Researcher: The binder, an antibody Fv, covers a largely helical surface, with some adjoining loops, on a PF09413 family protein from Bacteroidota.

The target sequence is: MKTVTLTYCKNGIEAHRIQAVLEEQGILSILQNENMTQLMPIPGFEIPILVDEKDLEQAKTILRDLFPEKMIGDESINYF

The starting design is: VH: QVQLQQSGTELKKPGASVKISCKATGYTFTKSFMEWIKQRPGHGLEWIGEIEMYKSLTNYNENFKGKATFTANTSSNTVYMQLSSLTSEDSAVYYCAREVAYIRLAYWGQGTLVTVSA VL: DIVMTQSQKFMSTSVGDRVSVTCKASQNIYNYLAWYQEKPGQSPKTLIYSASNRFSGVPDRFTGSASGTDFTLTITNVQSEDLAEYFCQQGYDDTLTFGGGTKLEIK

Here is the predicted structure of the unmutated complex.
Amino acid sequence: MKTVTLTYCKNGIEAHRIQAVLEEQGILSILQNENMTQLMPIPGFEIPILVDEKDLEQAKTILRDLFPEKMIGDESINYF
Amino acid sequence: QVQLQQSGTELKKPGASVKISCKATGYTFTKSFMEWIKQRPGHGLEWIGEIEMYKSLTNYNENFKGKATFTANTSSNTVYMQLSSLTSEDSAVYYCAREVAYIRLAYWGQGTLVTVSA
Amino acid sequence: DIVMTQSQKFMSTSVGDRVSVTCKASQNIYNYLAWYQEKPGQSPKTLIYSASNRFSGVPDRFTGSASGTDFTLTITNVQSEDLAEYFCQQGYDDTLTFGGGTKLEIK
């Protein structure tokens, strides 16, 4: 299994809200560095959300529909 | 079917505290949040904050920090809101509402009336 | 905080009419807009989420739309049971905020 970064979250609340939506759609996700940012909230430090590479496109579709601000600019990154 | 059952009407004196419960039934487990909303006559709706019960993640409206405190009992699928140092401004109907996936206030409790008078 | 403005506090209409309830956000909130219906003596119920999607069980005559920061709930073929107060709510920010409400009276 190969995990890839789906998006970044500004805090644990946003991260868990997105994770709950992914789980409802059957997509497993991992929050990286969550404990460090919760113990030491650092402005500008974000929490990566990781998904299995096989789920990446489905997960992006969910974000595009439900969290559109997370996908601003992503289309330019993923075309190549 | 999701149902949210709140505790009953409360009559309190200024300076007291009150604890309102919200129990979810008919509900498949998710890691989503429970929301709390205040409704005063003629003042519309105010969001108080939210809790995710299993990790005890809380997010409070700045205007309610120090006023409201959220707790949960995961074994009974119940969340609680305590309001402290009650004043007449706290007289309102209080709702819990359940987040489902991408819908923040998908299901609403029946409301709990709190009346604060001397 | 993001201010949600429902400039029409009261509206009156007749059975069979079309009515539009409006809501304006003080900044871009993307599609993070919901509409709720509060009938007399009942708790609020979700009508529309993500600006334009009907919640389960909501009749086709309820439609949500958006143009920039202007959001509209349109009710076609108004029925007597649509007597209610209608609230918009933004969920983009960390702090949820609601419009002031629009009370719809059916003549």

Modeller: All structures and outcomes here are predicted, not measured. Binder residues carry H: or L: for heavy or light chain, numbered sequentially along each; target residues have no prefix. The heavy chain lies over the helix bearing Ile13, His16 and Arg17, and the light chain mainly over Asp65 to Ile72.

Researcher: L:Tyr32, in CDR-L1, rests against Phe67, Pro68 and Glu69, hydrogen bonding to Glu69 and the Leu66 backbone. What does L:Tyr32His do to the interaction?

Modeller: It is predicted to tighten it greatly, and this candidate becomes the best design so far. Histidine keeps the Phe67 and Glu69 contacts, hydrogen bond included, but gives up Leu66 and Pro68. The smaller polar ring may fit more comfortably beside Glu69, though the contacts alone don't explain the gain.

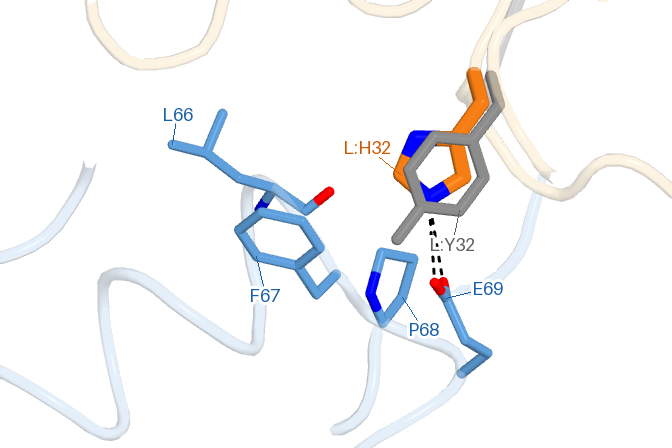
L:Tyr32His beside Leu66, Phe67, Pro68 and Glu69, with the old side chain gray, the new one orange and target residues blue. These views use one predicted model apiece and draw its polar contacts as dashes; the text goes by what most predictions agree on, which may be fewer bonds.

Researcher: L:Asp94, in CDR-L3, now has a salt bridge to Lys10 and a hydrogen bond to Asn11. Would L:Asp94Pro be a stronger or weaker candidate?

Modeller: Weaker, by prediction, so aspartate stays. Proline makes no lasting contact with the target. It can supply neither the charge nor the side-chain hydrogen bond, which probably accounts for the loss.

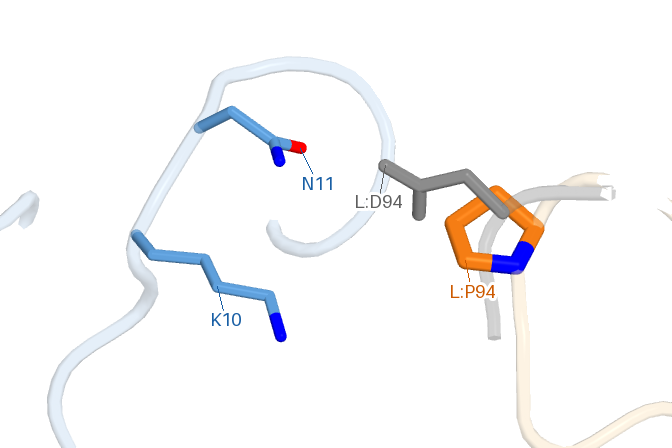
L:Asp94Pro with the target's Lys10 and Asn11.

Researcher: H:Arg104, in CDR-H3, lies against Arg17, putting like charges close together. Does H:Arg104Trp bind more tightly than the best design so far?

Modeller: No, less tightly in the model, and it is dropped. Tryptophan still meets Arg17, while H:Tyr102 gains Val21 and L:Asp94 gains Ile13. Removing the apparent repulsion brings no net benefit, and the contacts don't show why.

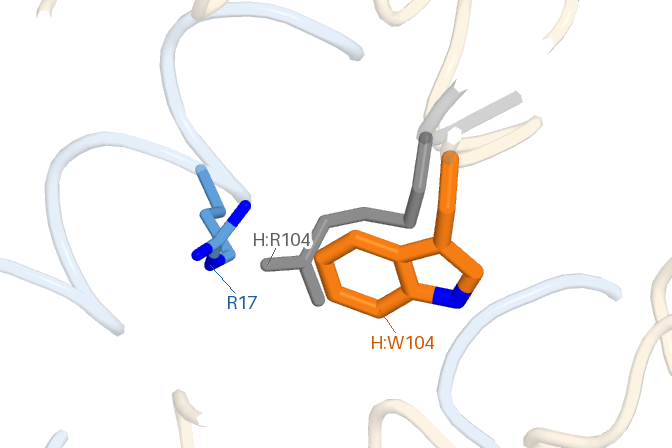
H:Arg104Trp with the target's Arg17.

Researcher: L:Tyr30, in CDR-L1, covers Pro68, Glu69 and Ile72. Does L:Tyr30His give the target a stronger partner?

Modeller: No, the prediction is an equivalent one, so tyrosine stays. Histidine touches only Glu69, while H:Leu57 and L:Asp94 pick up Ile13. Those gains may compensate, or the lost packing may matter little.

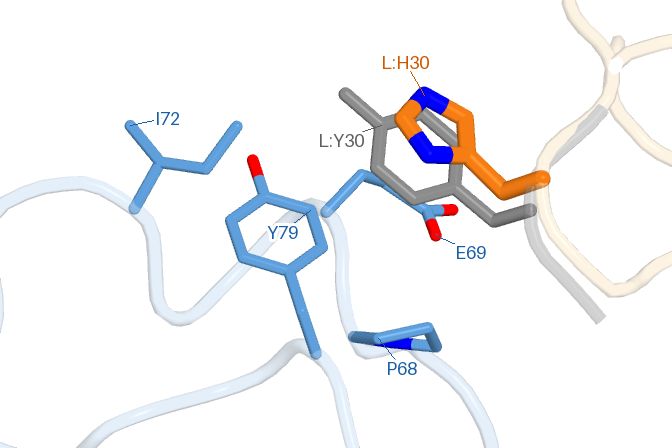
L:Tyr30His with Pro68, Glu69, Ile72 and Tyr79 of the target.

Researcher: H:Phe33, in CDR-H1, sits against Ile13, His16 and Arg17. What does H:Phe33Ser do?

Modeller: Nothing notable; the modelled interaction holds, and the mutation isn't kept. Serine only grazes Ile13 and Arg17. H:Glu50 now meets Ile13, H:Tyr54 meets His16, and H:Glu52 hydrogen bonds to His16. Meanwhile H:Leu57 loses His16, H:Asn59 loses Ile13, and L:Asp94 loses Asn11. The neighbours seem to rearrange enough to make up for the missing ring.

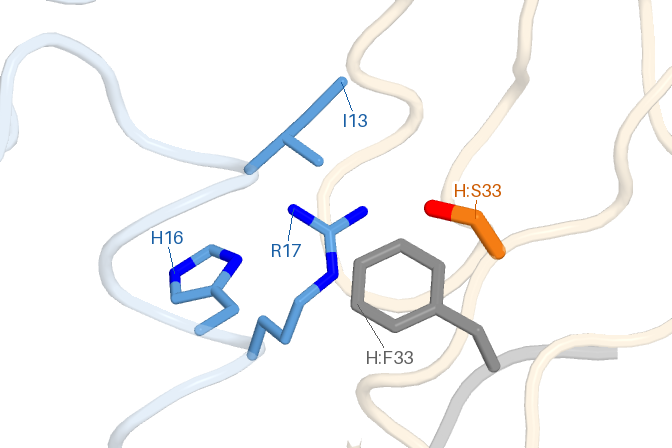
H:Phe33Ser with Ile13, His16 and Arg17 of the target.

Researcher: L:His32 touches Phe67 and hydrogen bonds to Glu69. Would L:His32Asp be stronger or weaker?

Modeller: Far weaker, the prediction says, so histidine stays. Aspartate holds no stable contact, and neighbouring L:Asn31 loses Pro68. The likely trouble is a negative charge facing Glu69, with no ring for Phe67 and no donor for the hydrogen bond.

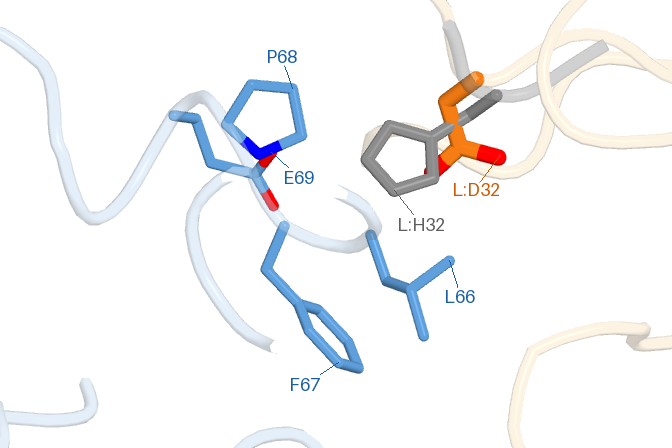
L:His32Asp with Leu66, Phe67, Pro68 and Glu69 of the target.

Researcher: Next door, L:Asn31 hydrogen bonds to the Asp65 backbone and touches Pro68. Does L:Asn31Pro bind more tightly?

Modeller: No, it is expected to bind about as tightly, and asparagine remains. Proline keeps Pro68 but loses the hydrogen bond, which suggests that bond is dispensable.

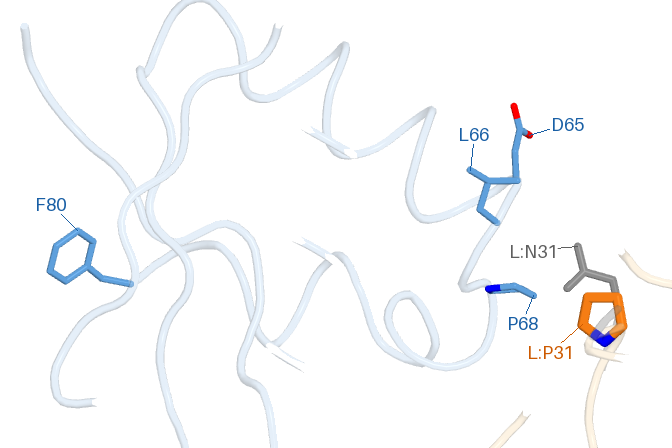
L:Asn31Pro with Asp65, Leu66, Pro68 and Phe80 of the target.

Researcher: Back at L:Tyr30, over Pro68, Glu69 and Ile72, does L:Tyr30Ile make a stronger partner?

Modeller: No, a comparable one by prediction, and it isn't adopted. Isoleucine retains only Pro68; L:Tyr92 loses Glu69 and L:Asp94 gains Ile13. As with histidine, the position appears to tolerate a smaller side chain.

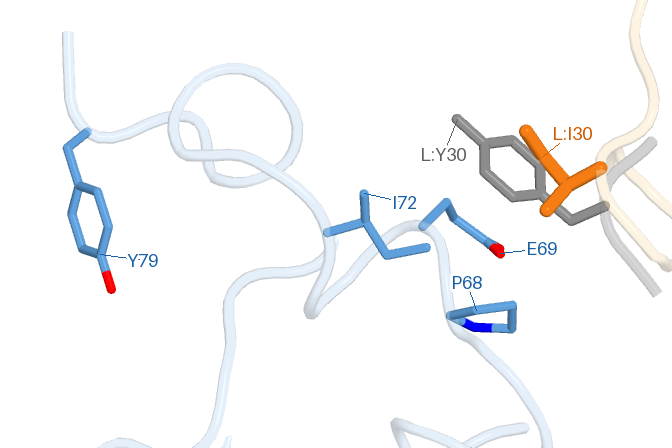
L:Tyr30Ile with Pro68, Glu69, Ile72 and Tyr79 of the target.

Researcher: What does H:Arg104Pro do, replacing the arginine that lies against Arg17?

Modeller: It loosens the predicted interaction, so arginine stays. Proline has no persistent target contact, although L:Asp94 gains Ile13. Since tryptophan kept the Arg17 contact and also fared worse, packing alone seems insufficient. Arginine may help shape the loop or balance the binder's glutamates around Arg17.

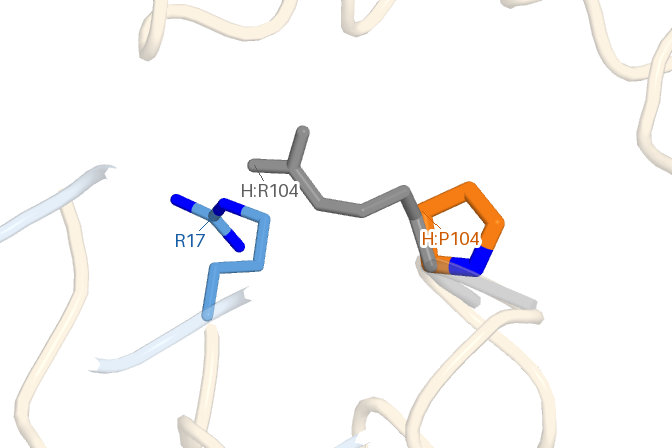
H:Arg104Pro with the target's Arg17.

Researcher: L:Ser50, in CDR-L2, only brushes Leu66. Would L:Ser50Tyr be stronger or weaker?

Modeller: Weaker in the model, and it is set aside. Tyrosine does settle against Leu66, but L:His32 loses Phe67. The added bulk may disturb a more valuable neighbouring contact.

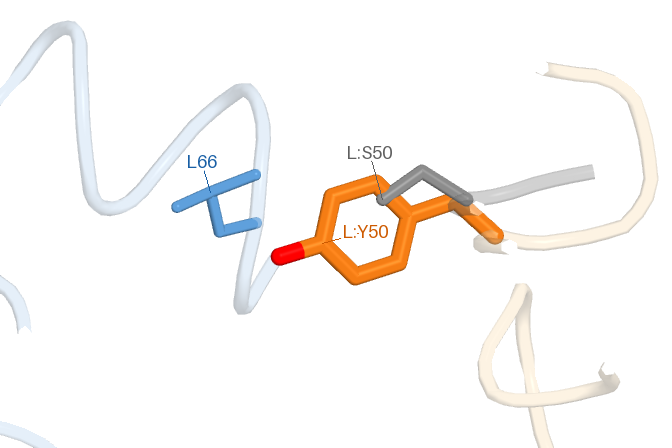
L:Ser50Tyr with the target's Leu66.

Researcher: With L:Tyr30 still on Pro68, Glu69 and Ile72, does L:Tyr30Trp bind more tightly?

Modeller: Yes, it is predicted to, and it becomes the best design so far. Tryptophan touches the same residues. Its broader ring may cover this partly nonpolar patch more fully than tyrosine, histidine or isoleucine can.

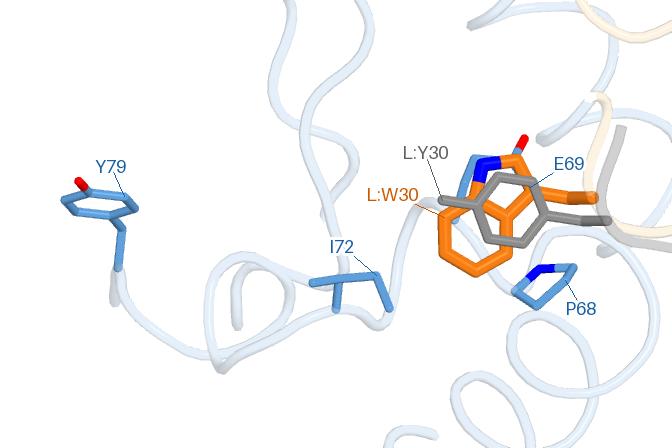
L:Tyr30Trp with Pro68, Glu69, Ile72 and Tyr79 of the target.

Researcher: H:Tyr102, in CDR-H3, now lies against Arg17, Leu66 and Phe67. Does H:Tyr102Gly give the target a stronger partner?

Modeller: Yes, a stronger one by prediction, so it joins L:His32 and L:Trp30 in the best design so far. Glycine only skims Val21, Glu24 and Leu66, so new packing doesn't explain it. Perhaps the ring was crowded, or glycine lets the loop take a more suitable shape.

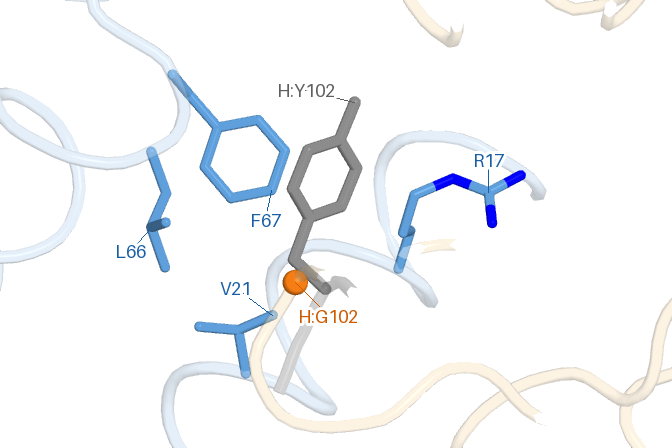
H:Tyr102Gly with Arg17, Val21, Leu66 and Phe67 of the target.

Researcher: L:Tyr92, in CDR-L3, leans on Glu69. What does L:Tyr92Lys do?

Modeller: The computed interaction is about unchanged, and tyrosine stays. Lysine forms no lasting contact despite its opposite charge, while L:Asp94 gains Ile13. The tyrosine contact may contribute little.

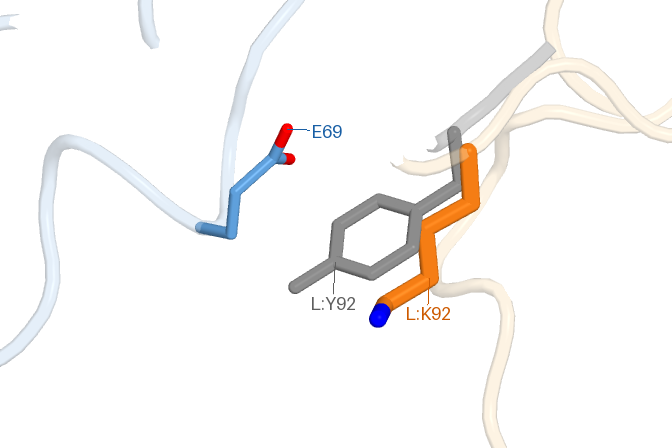
L:Tyr92Lys with the target's Glu69.

Researcher: L:Trp30 spans Pro68, Glu69 and Ile72. Would the reversal, L:Trp30Tyr, be stronger or weaker?

Modeller: Neither; it is predicted to be about equivalent, and tryptophan stays. Tyrosine keeps Glu69 and Ile72 but loses Pro68. Tryptophan's earlier advantage doesn't reappear now that H:Gly102 is present, so it may be modest or depend on the rest of the design.

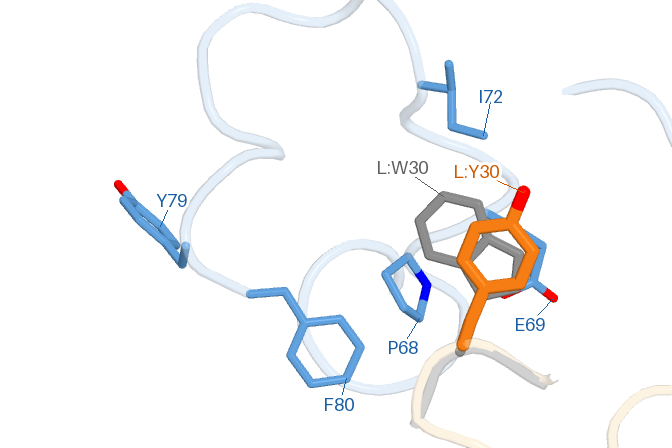
L:Trp30Tyr with Pro68, Glu69, Ile72, Tyr79 and Phe80 of the target.

Researcher: Returning to L:Tyr92 against Glu69, does L:Tyr92Arg bind more tightly?

Modeller: No, about as tightly in the model, so it isn't kept. Arginine hardly reaches Glu69, while L:Asp94 gains Ile13 and a salt bridge to Arg17. Like lysine, it forms no salt bridge with Glu69, suggesting this position is poorly placed for one.

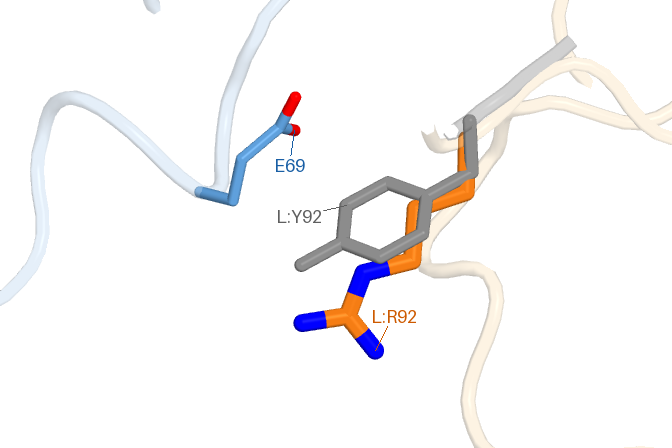
L:Tyr92Arg with the target's Glu69.

Researcher: Which design is best overall?

Modeller: The one combining L:Tyr32His, L:Tyr30Trp and H:Tyr102Gly. It is predicted to bind far better than the start, with moderate confidence in the modelled interface.

Its sequence is: VH: QVQLQQSGTELKKPGASVKISCKATGYTFTKSFMEWIKQRPGHGLEWIGEIEMYKSLTNYNENFKGKATFTANTSSNTVYMQLSSLTSEDSAVYYCAREVAGIRLAYWGQGTLVTVSA VL: DIVMTQSQKFMSTSVGDRVSVTCKASQNIWNHLAWYQEKPGQSPKTLIYSASNRFSGVPDRFTGSASGTDFTLTITNVQSEDLAEYFCQQGYDDTLTFGGGTKLEIK

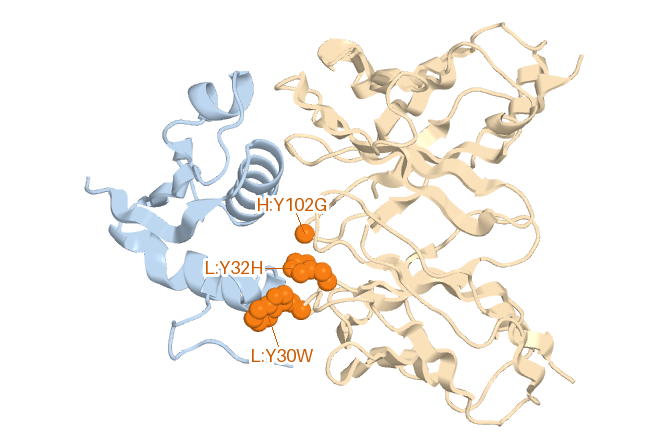
The final complex, with the target pale blue, the binder pale orange and side chains differing from the start as orange spheres.

Researcher: What does this target want from a binder?

Modeller: The predictions favor a small polar ring at L:32, with histidine touching Phe67 and hydrogen bonding to Glu69. They also favor aspartate at L:94 for Lys10 and Asn11, glycine over tyrosine at H:102, and arginine at H:104 despite nearby Arg17. Tryptophan suits L:30, over Pro68 and Ile72, though less decisively.

In the final model, H:Glu35, H:Glu50 and H:Glu99 form salt bridges with Arg17, and H:Lys31 with Glu23; none was mutated, so their importance is inferred. H:33, L:31 and L:92 tolerate the replacements tried. The predictions argue against a negative charge at L:32, a bulky ring at L:50, proline at L:94, and either proline or tryptophan at H:104.